The target was a winged helix DNA-binding domain-containing protein from Prochlorococcus.

Target sequence: MVDLASVAMTSEMELLDMRSKKRAAQAMRCLRFDTRFYTDAQTTGLNAEHVWQQARQYCLPGCSWFQRADAVEAAFRWLITVGVLRREVDGQGLTAKIRLTPLGRQLLEQSPGLPTQRAGIFERLQHNLRRLWPRQ

Starting nanobody, numbered sequentially rather than by an antibody scheme: QVQLVEYGGGSVQAGGYLRLSCVASGSISSLYAVGWYRQAPGKERELVASILSDGKLLYADSVKGRFTISRDNAKNTVYLQMNSLKPEDTAVYYCAALRLYPNPTAYWGQGTQVTVSS

Co-folded model of the target and the binder:
């Protein structure tokens, strides 16, 4: 006999995992960082100033962060919030540099073209409003 | 600055109807999008419906055919007609607006409770 409590807990964990991956994939698709940004973040730490100065390498059409380095930092914070990026740690603690997380790596492996995919209007609207909504 | 105030929430039985209103302090025609989000207890906020500045209407799949969004520019108001309500529609409904220029800015109402009992 299947334990109903166990089945309910498993279903909830799967729903939470799917929603986490959906938000992460949405952010990767909507923020318009090129695939190169994520692959570079996989192998080395990147800071916002460098990424902004190298926007030619990292920016896709529709990118909104290339205007200012603080817009790049805001995009980093959102990618951290949805679990795609993390702050790099050194011997003195967290740095301004970011790295790709295991979740970000998994999403790229499962869908290598994910960052370059075009998001529809509904997805872009949902992403922007979700990103600008205060965390609860 | 844009302020949004929601009206029309309440309790109804499944199969019932409600109409939500969102009254804006500024012109809604200058905004990229105005619409509705909802958040059920323990769930994430989800987009329900939106009107874009060009008049395009967007709906979540879960509400298509049951909910209708509309606006009245003279009253500076956006409406959400909710028909054939289900218990899973129970949530706090927020009016939300997005201005894209000069900088992307979101405006949120305080929320109104909708409760659908079986």
């Amino acid at each position: 006999m299947v334990d109903l409590a166990s089945v309910a807990m498993t279903s909830e964990m799967e729903l939470l995992d799917m929603r986490s991956k959906k938000r992460a994939a949405q952010a990767m698709r909507c923020l318009r960082f090129d695939t190169r940004f994520y692959t570079d973040a996989q192998t080395t730490g990147l800071n916002a100033e460098h990424v902004w100065q190298q926007a030619r390498q990292y920016c896709l059409p529709g990118c909104s962060w290339f205007q200012r380095a603080d817009a790049v930092e805001a995009a980093f914070r959102w990618l951290i919030t949805v679990g795609v990026l993390r702050r790099e740690v050194d011997g003195q603690g967290l740095t301004a540099k970011i790295r790709l997380t295991p979740l970000g790596r998994q999403l790229l492996e499962q869908s290598p073209g994910l960052p370059t995919q075009r998001a529809g209007i509904f997805e872009r609207l949902q992403h922007n409003l979700r990103r600008l909504w205060p965390r609860q | 600055q844009v302020q949004l105030v929601e009206y029309g929430g309440g309790s109804v039985q499944a199969g019932g109807y409600l109409r939500l209103s969102c009254v804006a302090s500024g012109s809604i025609s200058s905004l990229y999008a105005v619409g509705w989000y909802r958040q059920a207890p323990g769930k994430e906020r989800e987009l329900v419906a939106s009107i874009l500045s060009d008049g395009k209407l967007l709906y979540a799949d879960s509400v298509k055919g049951r909910f209708t969004i509309s606006r009245d520019n003279a009253k500076n108001t956006v409406y959400l007609q909710m028909n054939s309500l289900k218990p899973e529609d129970t949530a706090v409904y927020y009016c939300a607006a997005l201005r894209l220029y000069p900088n992307p800015t979101a405006y949120w109402g305080q929320g109104t409770q909708v409760t659908v009992s079986s």

Every structure and outcome here came from a computer's predictions, and none was measured in an experiment.

The first design carried A97I, in the nanobody's CDR3 loop, where Ala97 only grazed the target's Leu129. The mutation was predicted to weaken binding, so the starting sequence remained the reference, the design to beat. No reliable model of the complex emerged, though a branched side chain may have fitted poorly at the base of the loop.

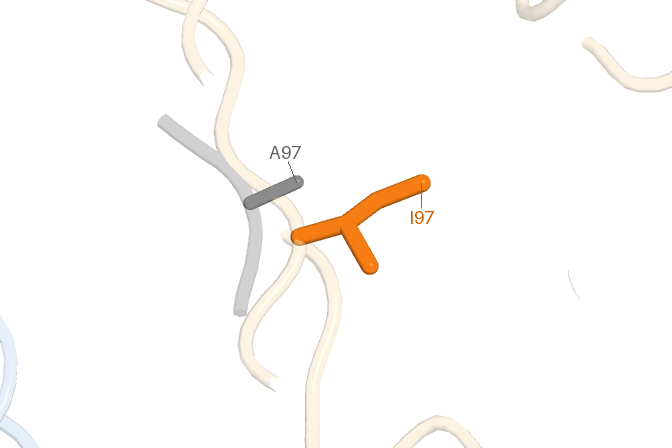
A97I, with the old side chain in gray and the new one in orange; target residues, blue in the close-ups, are too distant to appear here. These views use one predicted model apiece and draw its polar contacts as dashes; the text goes by what most predictions agree on, which may be fewer bonds.

The next design paired two CDR3 mutations, L98F and A106I. Leu98 had rested on the target's Leu125, and Ala106 on its Leu132. Together they were predicted to diminish binding, and neither was kept. The nanobody's placement became uncertain. Either larger side chain could have crowded the target's helix, but their effects could not be separated.

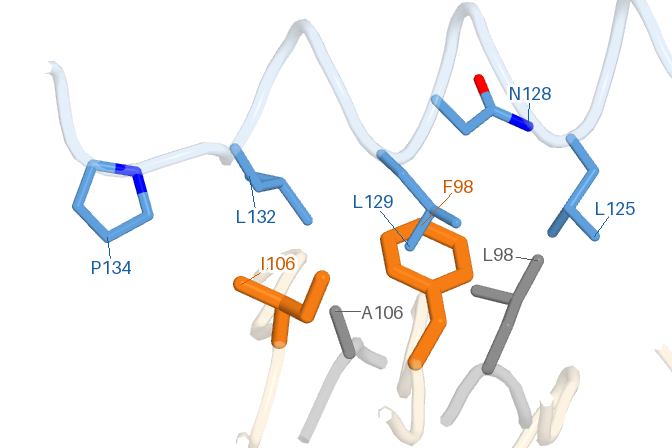
L98F and A106I beside the target's Leu125, Asn128, Leu129, Leu132 and Pro134.

In CDR2, Y59K replaced a tyrosine that lightly brushed the target's Phe122. This was predicted to be tolerated, with no real gain, and the reference stayed as it was. Lysine made the same faint contact, which suggested that little depended on having an aromatic ring here.

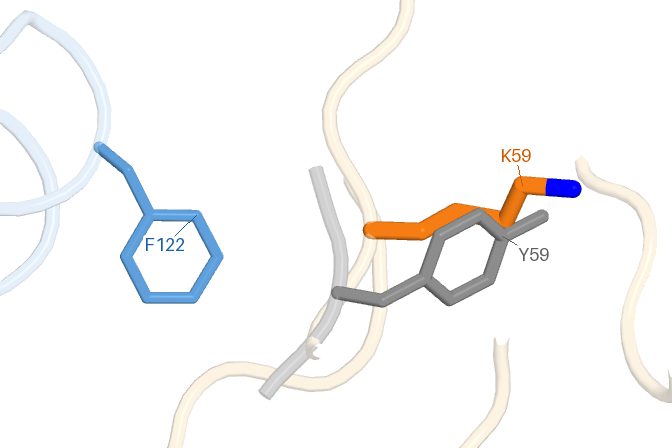
Y59K near the target's Phe122.

Next door, L58Y changed a CDR2 leucine that lay against the target's Ile121 and Phe122. It was predicted to be damaging and was dropped. The model gave no trustworthy contacts for the tyrosine, whose long ring and polar hydroxyl may have suited this hydrophobic patch less well than leucine did.

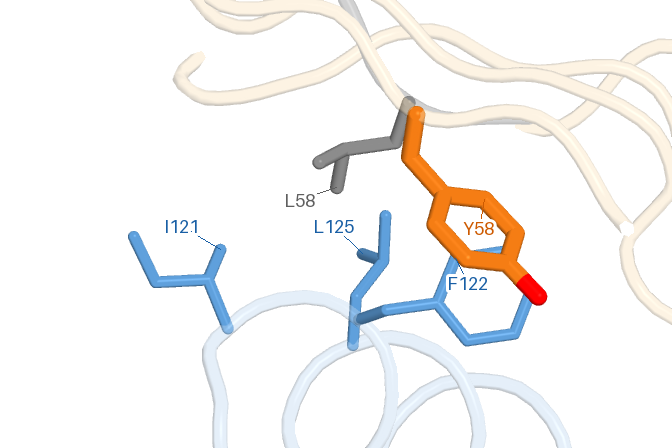
L58Y, overlaid on the reference's pose, with the target's Ile121, Phe122 and Leu125.

A97V returned to the CDR3 alanine at the fringe of the target's Leu129. Valine was also predicted to weaken binding, and alanine stayed. Again there was no dependable complex to inspect. Valine and isoleucine both branch close to the backbone, so the cost may have lain in how the loop was shaped.

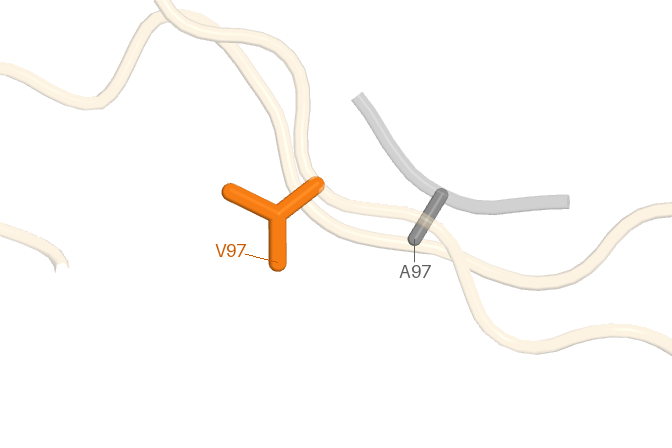
A97V, with no target residue near enough to be shown.

Then came V34M, in CDR1, at a valine with no consistent contact with the target. The mutation was predicted to boost binding, and this design became the reference. Met34 did not settle against the target either, but the nanobody's Pro104 gained a contact with the target's Trp65. This position usually faces into a nanobody's core, so methionine may have acted indirectly, by adjusting the support beneath the loops.

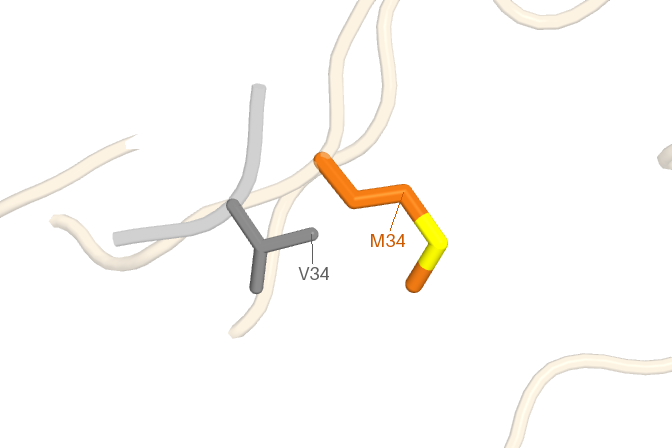
V34M, with no target residue close enough to be drawn.

With Met34 in place, L58I swapped the CDR2 leucine on the target's Ile121 and Phe122 for its isomer. The swap was predicted to diminish binding and was set aside. The bound arrangement was uncertain. Since size and hydrophobicity hardly changed, side-chain shape probably mattered, at least in this sequence background.

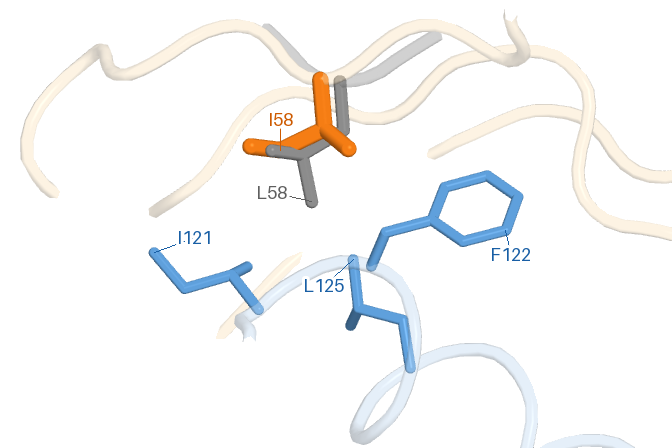
L58I with the target's Ile121, Phe122 and Leu125.

L52G removed a CDR2 side chain that only skimmed the target's Ile121 and Leu125. It was predicted to weaken binding sharply, and the reference held. The model could no longer place the nanobody with confidence. Such light contacts hardly explained the size of the loss, but glycine may also have loosened the loop.

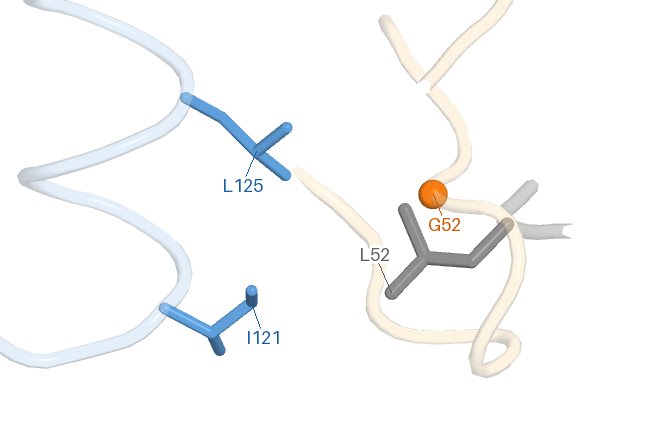
L52G near the target's Ile121 and Leu125.

L52Y put a large aromatic residue in place of that same leucine, at the edge of the target's Ile121 and Leu125. This was predicted to be severely damaging and was discarded, with no convincing complex to examine. With both a smaller and a larger residue faring badly, leucine seemed to supply about the bulk this space could use.

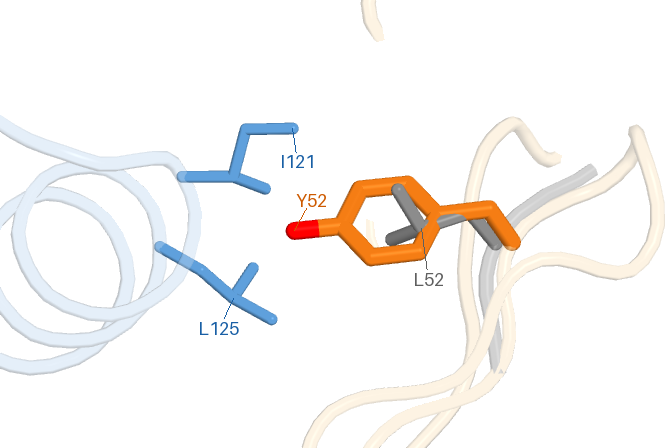
L52Y, superimposed on the reference's pose, with the target's Ile121 and Leu125.

Further along CDR2, K56Y replaced a lysine that leaned on the target's Ile121. The mutation was predicted to diminish binding greatly, so lysine was retained. Where the tyrosine would sit was unresolved. Lysine can lay its flexible carbon chain on a hydrophobic surface while keeping its charge in water, and a rigid ring may have been unable to imitate that.

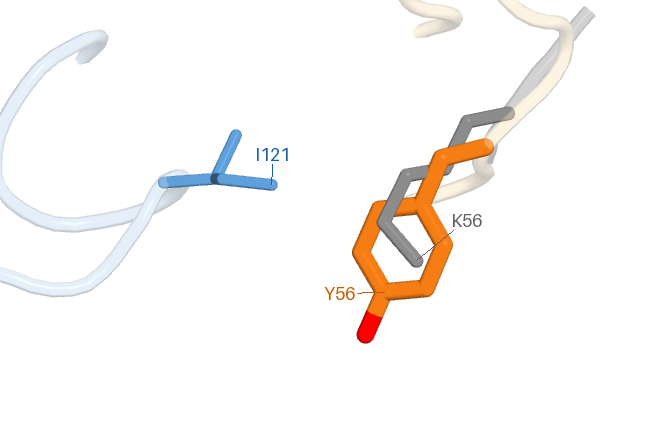
K56Y beside the target's Ile121.

Back in CDR3, A106P altered the alanine nestled against the target's Leu132. It was predicted to be highly damaging and went no further. No reliable contacts could be read from the model. Proline restricts the backbone and lacks an amide hydrogen, so it may have distorted the stretch that presented this residue to the target.

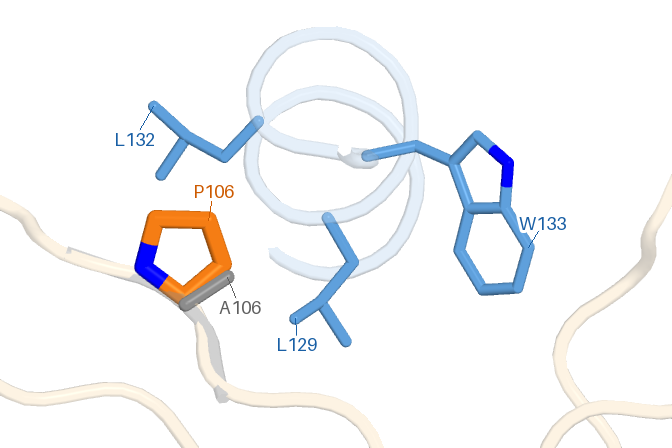
A106P, laid over the reference's pose, with the target's Leu129, Leu132 and Trp133.

K56N exchanged the CDR2 lysine on the target's Ile121 for a short, neutral, polar residue. This was predicted to weaken binding greatly, leaving the reference unchanged. The complex was again uncertain. Asparagine and tyrosine both lack lysine's flexible reach and its positive charge, and either property might have been the important one.

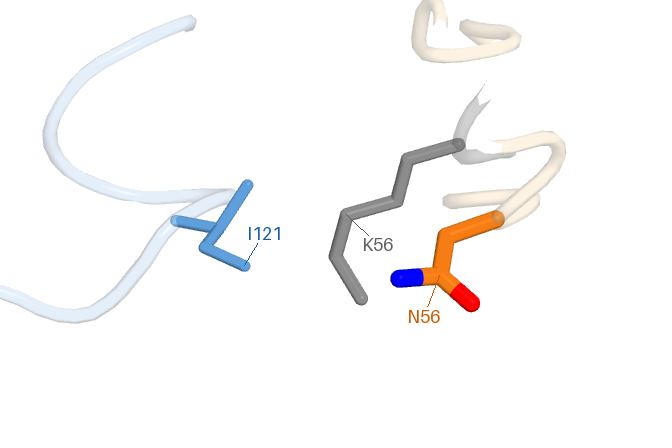
K56N next to the target's Ile121.

At the start of CDR3, A96F enlarged an alanine that scarcely reached the target's Leu129. The mutation was predicted to strengthen binding greatly, and it joined V34M in a new reference. Phe96 pressed against the target's Leu125 and Leu129. In the nanobody's framework, Tyr37 gained a contact with the target's Trp133 and Leu47 with its Leu129, while the contact between the nanobody's Pro104 and the target's Trp65 disappeared. The ring most likely filled a hydrophobic gap that alanine had left open.

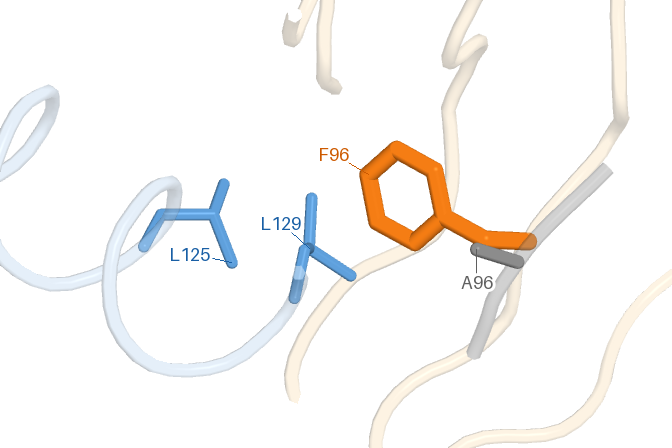
A96F with the target's Leu125 and Leu129.

On that background, L98I changed a CDR3 leucine that now made only glancing contact with the target's Leu125, Asn128 and Leu132. It was predicted to leave binding about the same and was not adopted. Ile98 sat against the target's Leu125 and Leu129, and the nanobody's Glu44 met the target's Arg19. Evidently either isomer could serve here, and closer contact did not guarantee a predicted gain.

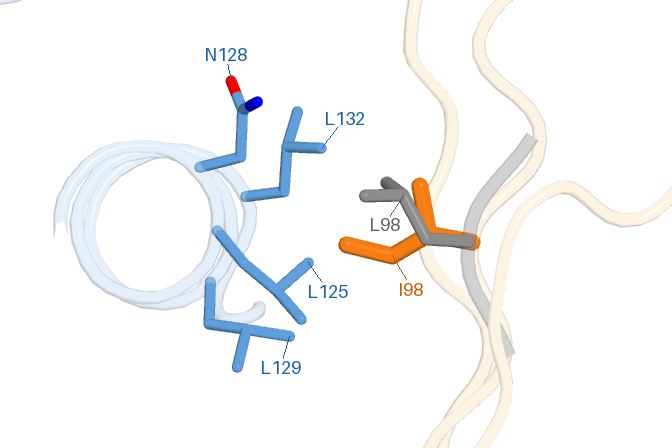
L98I among the target's Leu125, Asn128, Leu129 and Leu132.

The following design combined F96A and T105A in CDR3. Phe96 had covered the target's Leu125 and Leu129, while Thr105 just brushed its Leu132. The pair was predicted to diminish binding severely and was rejected. Ala96 barely reached Leu129, and Ala105 kept the faint touch on Leu132. The nanobody's Tyr37, Leu47 and Ala60 lost their contacts with the target's Trp133, Leu129 and Phe122, respectively, although Tyr37 formed a hydrogen bond to the target's backbone at Gln126. Given what A96F had done alone, losing the ring was probably the main cause, though T105A was never examined separately.

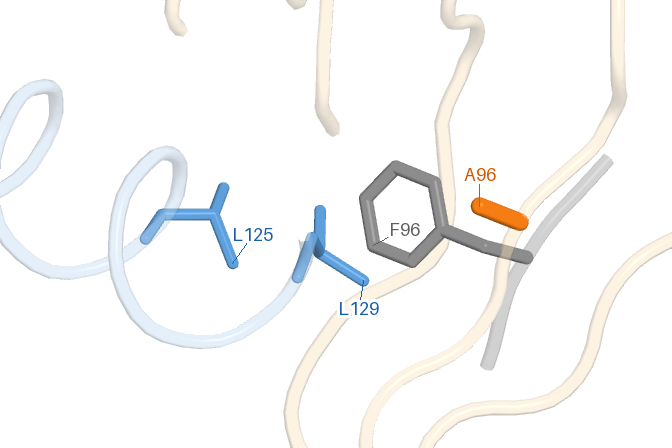
F96A with the target's Leu125 and Leu129.

In CDR2, S50Y replaced a small serine in marginal contact with the target's Leu125. It was predicted to be very damaging, and serine stayed. The model found no dependable way to seat this nanobody, perhaps because there was too little room for a ring so near the target's helix.

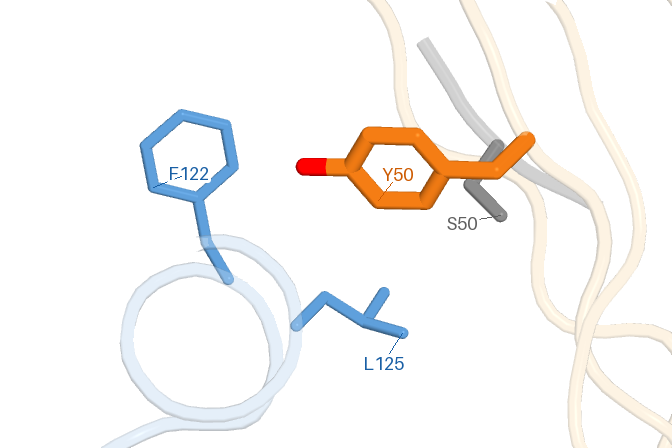
S50Y near the target's Phe122 and Leu125.

S50D put a negative charge on that same site, where serine had grazed the target's Leu125. This too was predicted to weaken binding sharply and was not kept. Its contacts could not be established, but burying a carboxylate beside a leucine would be costly. Together, the two substitutions suggested a need for something small and uncharged.

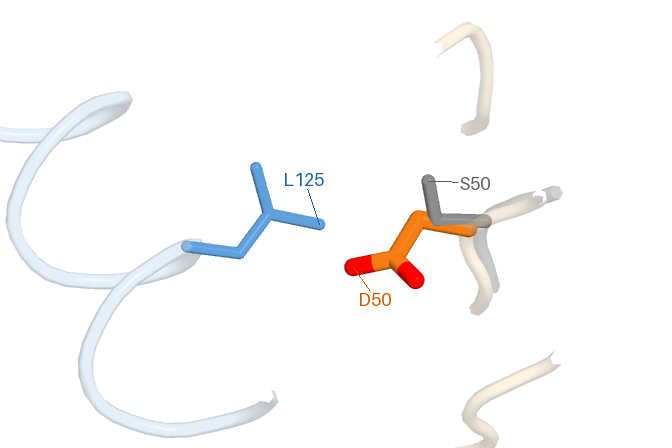
S50D, overlaid on the reference's pose, with the target's Leu125.

Another design combined L58I in CDR2 with Y101G in CDR3. Leu58 had rested on the target's Ile121 and Phe122, while Tyr101 had no lasting contact with the target. The combination was predicted to be advantageous and became the reference. Ile58 kept leucine's partners and also reached the target's Leu125. The nanobody's Tyr32, Glu44 and Leu98 gained contacts with the target's Leu125, Arg19 and Asn128, respectively, while Phe96 drew away from Leu125. L58I alone had been unfavorable before Phe96 arrived, so the difference could have come from that new background, from glycine letting CDR3 rearrange, or from both. Neither mutation could be credited by itself.

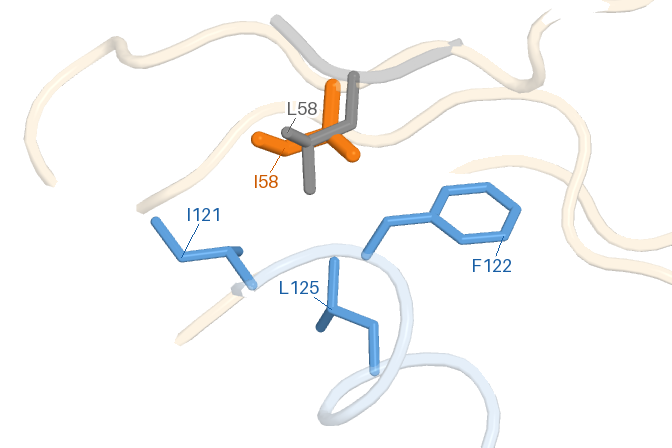
L58I beside the target's Ile121, Phe122 and Leu125.

That design was the best overall. Carrying V34M, L58I, A96F and Y101G, it was predicted to bind far better than the starting nanobody, with a confidently modelled interface.

Final sequence: QVQLVEYGGGSVQAGGYLRLSCVASGSISSLYAMGWYRQAPGKERELVASILSDGKLIYADSVKGRFTISRDNAKNTVYLQMNSLKPEDTAVYYCFALRLGPNPTAYWGQGTQVTVSS

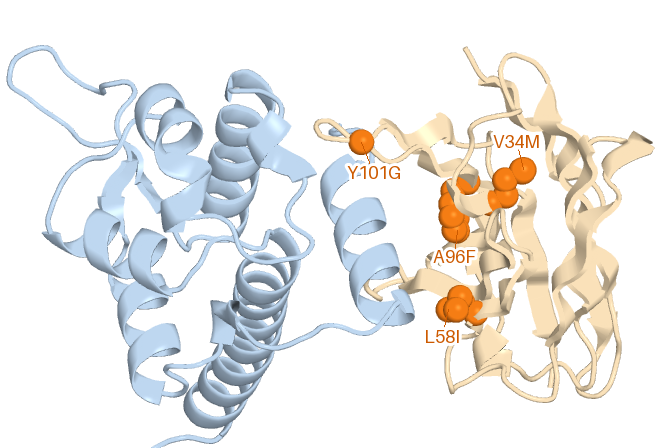
The whole final complex, with the target in pale blue, the nanobody in pale orange and the side chains that differ from the start as orange spheres.

So what did this target want from a binder? The predictions favored a close-fitting hydrophobic surface along its helical residues Ile121, Phe122, Leu125, Leu129 and Leu132, and the adjoining Trp133. The nanobody's Leu52, Lys56, Ile58 and Ala60 covered the Ile121 and Phe122 end, while its Tyr32, Leu47 and Phe96 held the middle. Its Pro104 and Ala106 met Leu132, and its framework residues Tyr37, Arg45, Tyr94 and Trp108 gathered around Trp133. Polar contacts, never tested by mutation, completed the model: the nanobody's Glu44 formed salt bridges with the target's Arg23 and Arg130, and its Asn103 made a hydrogen bond to the target's Asp70.

Within the nanobody, the predictions most clearly favored phenylalanine at 96, against the target's Leu129, along with methionine at 34, away from the contact surface. They favored keeping a small, neutral serine at 50, a medium-sized leucine at 52, a flexible lysine at 56 and alanine at 97 and 106. Aliphatic side chains suited 58 and 98, although isoleucine at 58 came out ahead only in the company of Phe96 and Gly101. They argued against branching at 97, proline at 106, tyrosine at 50, 52, 56 or 58, a negative charge at 50, and trimming the side chains at 52 or 56. Added bulk seemed to pay at the interface where there was a gap to fill, and a residue that hardly touched the target was not necessarily free to change.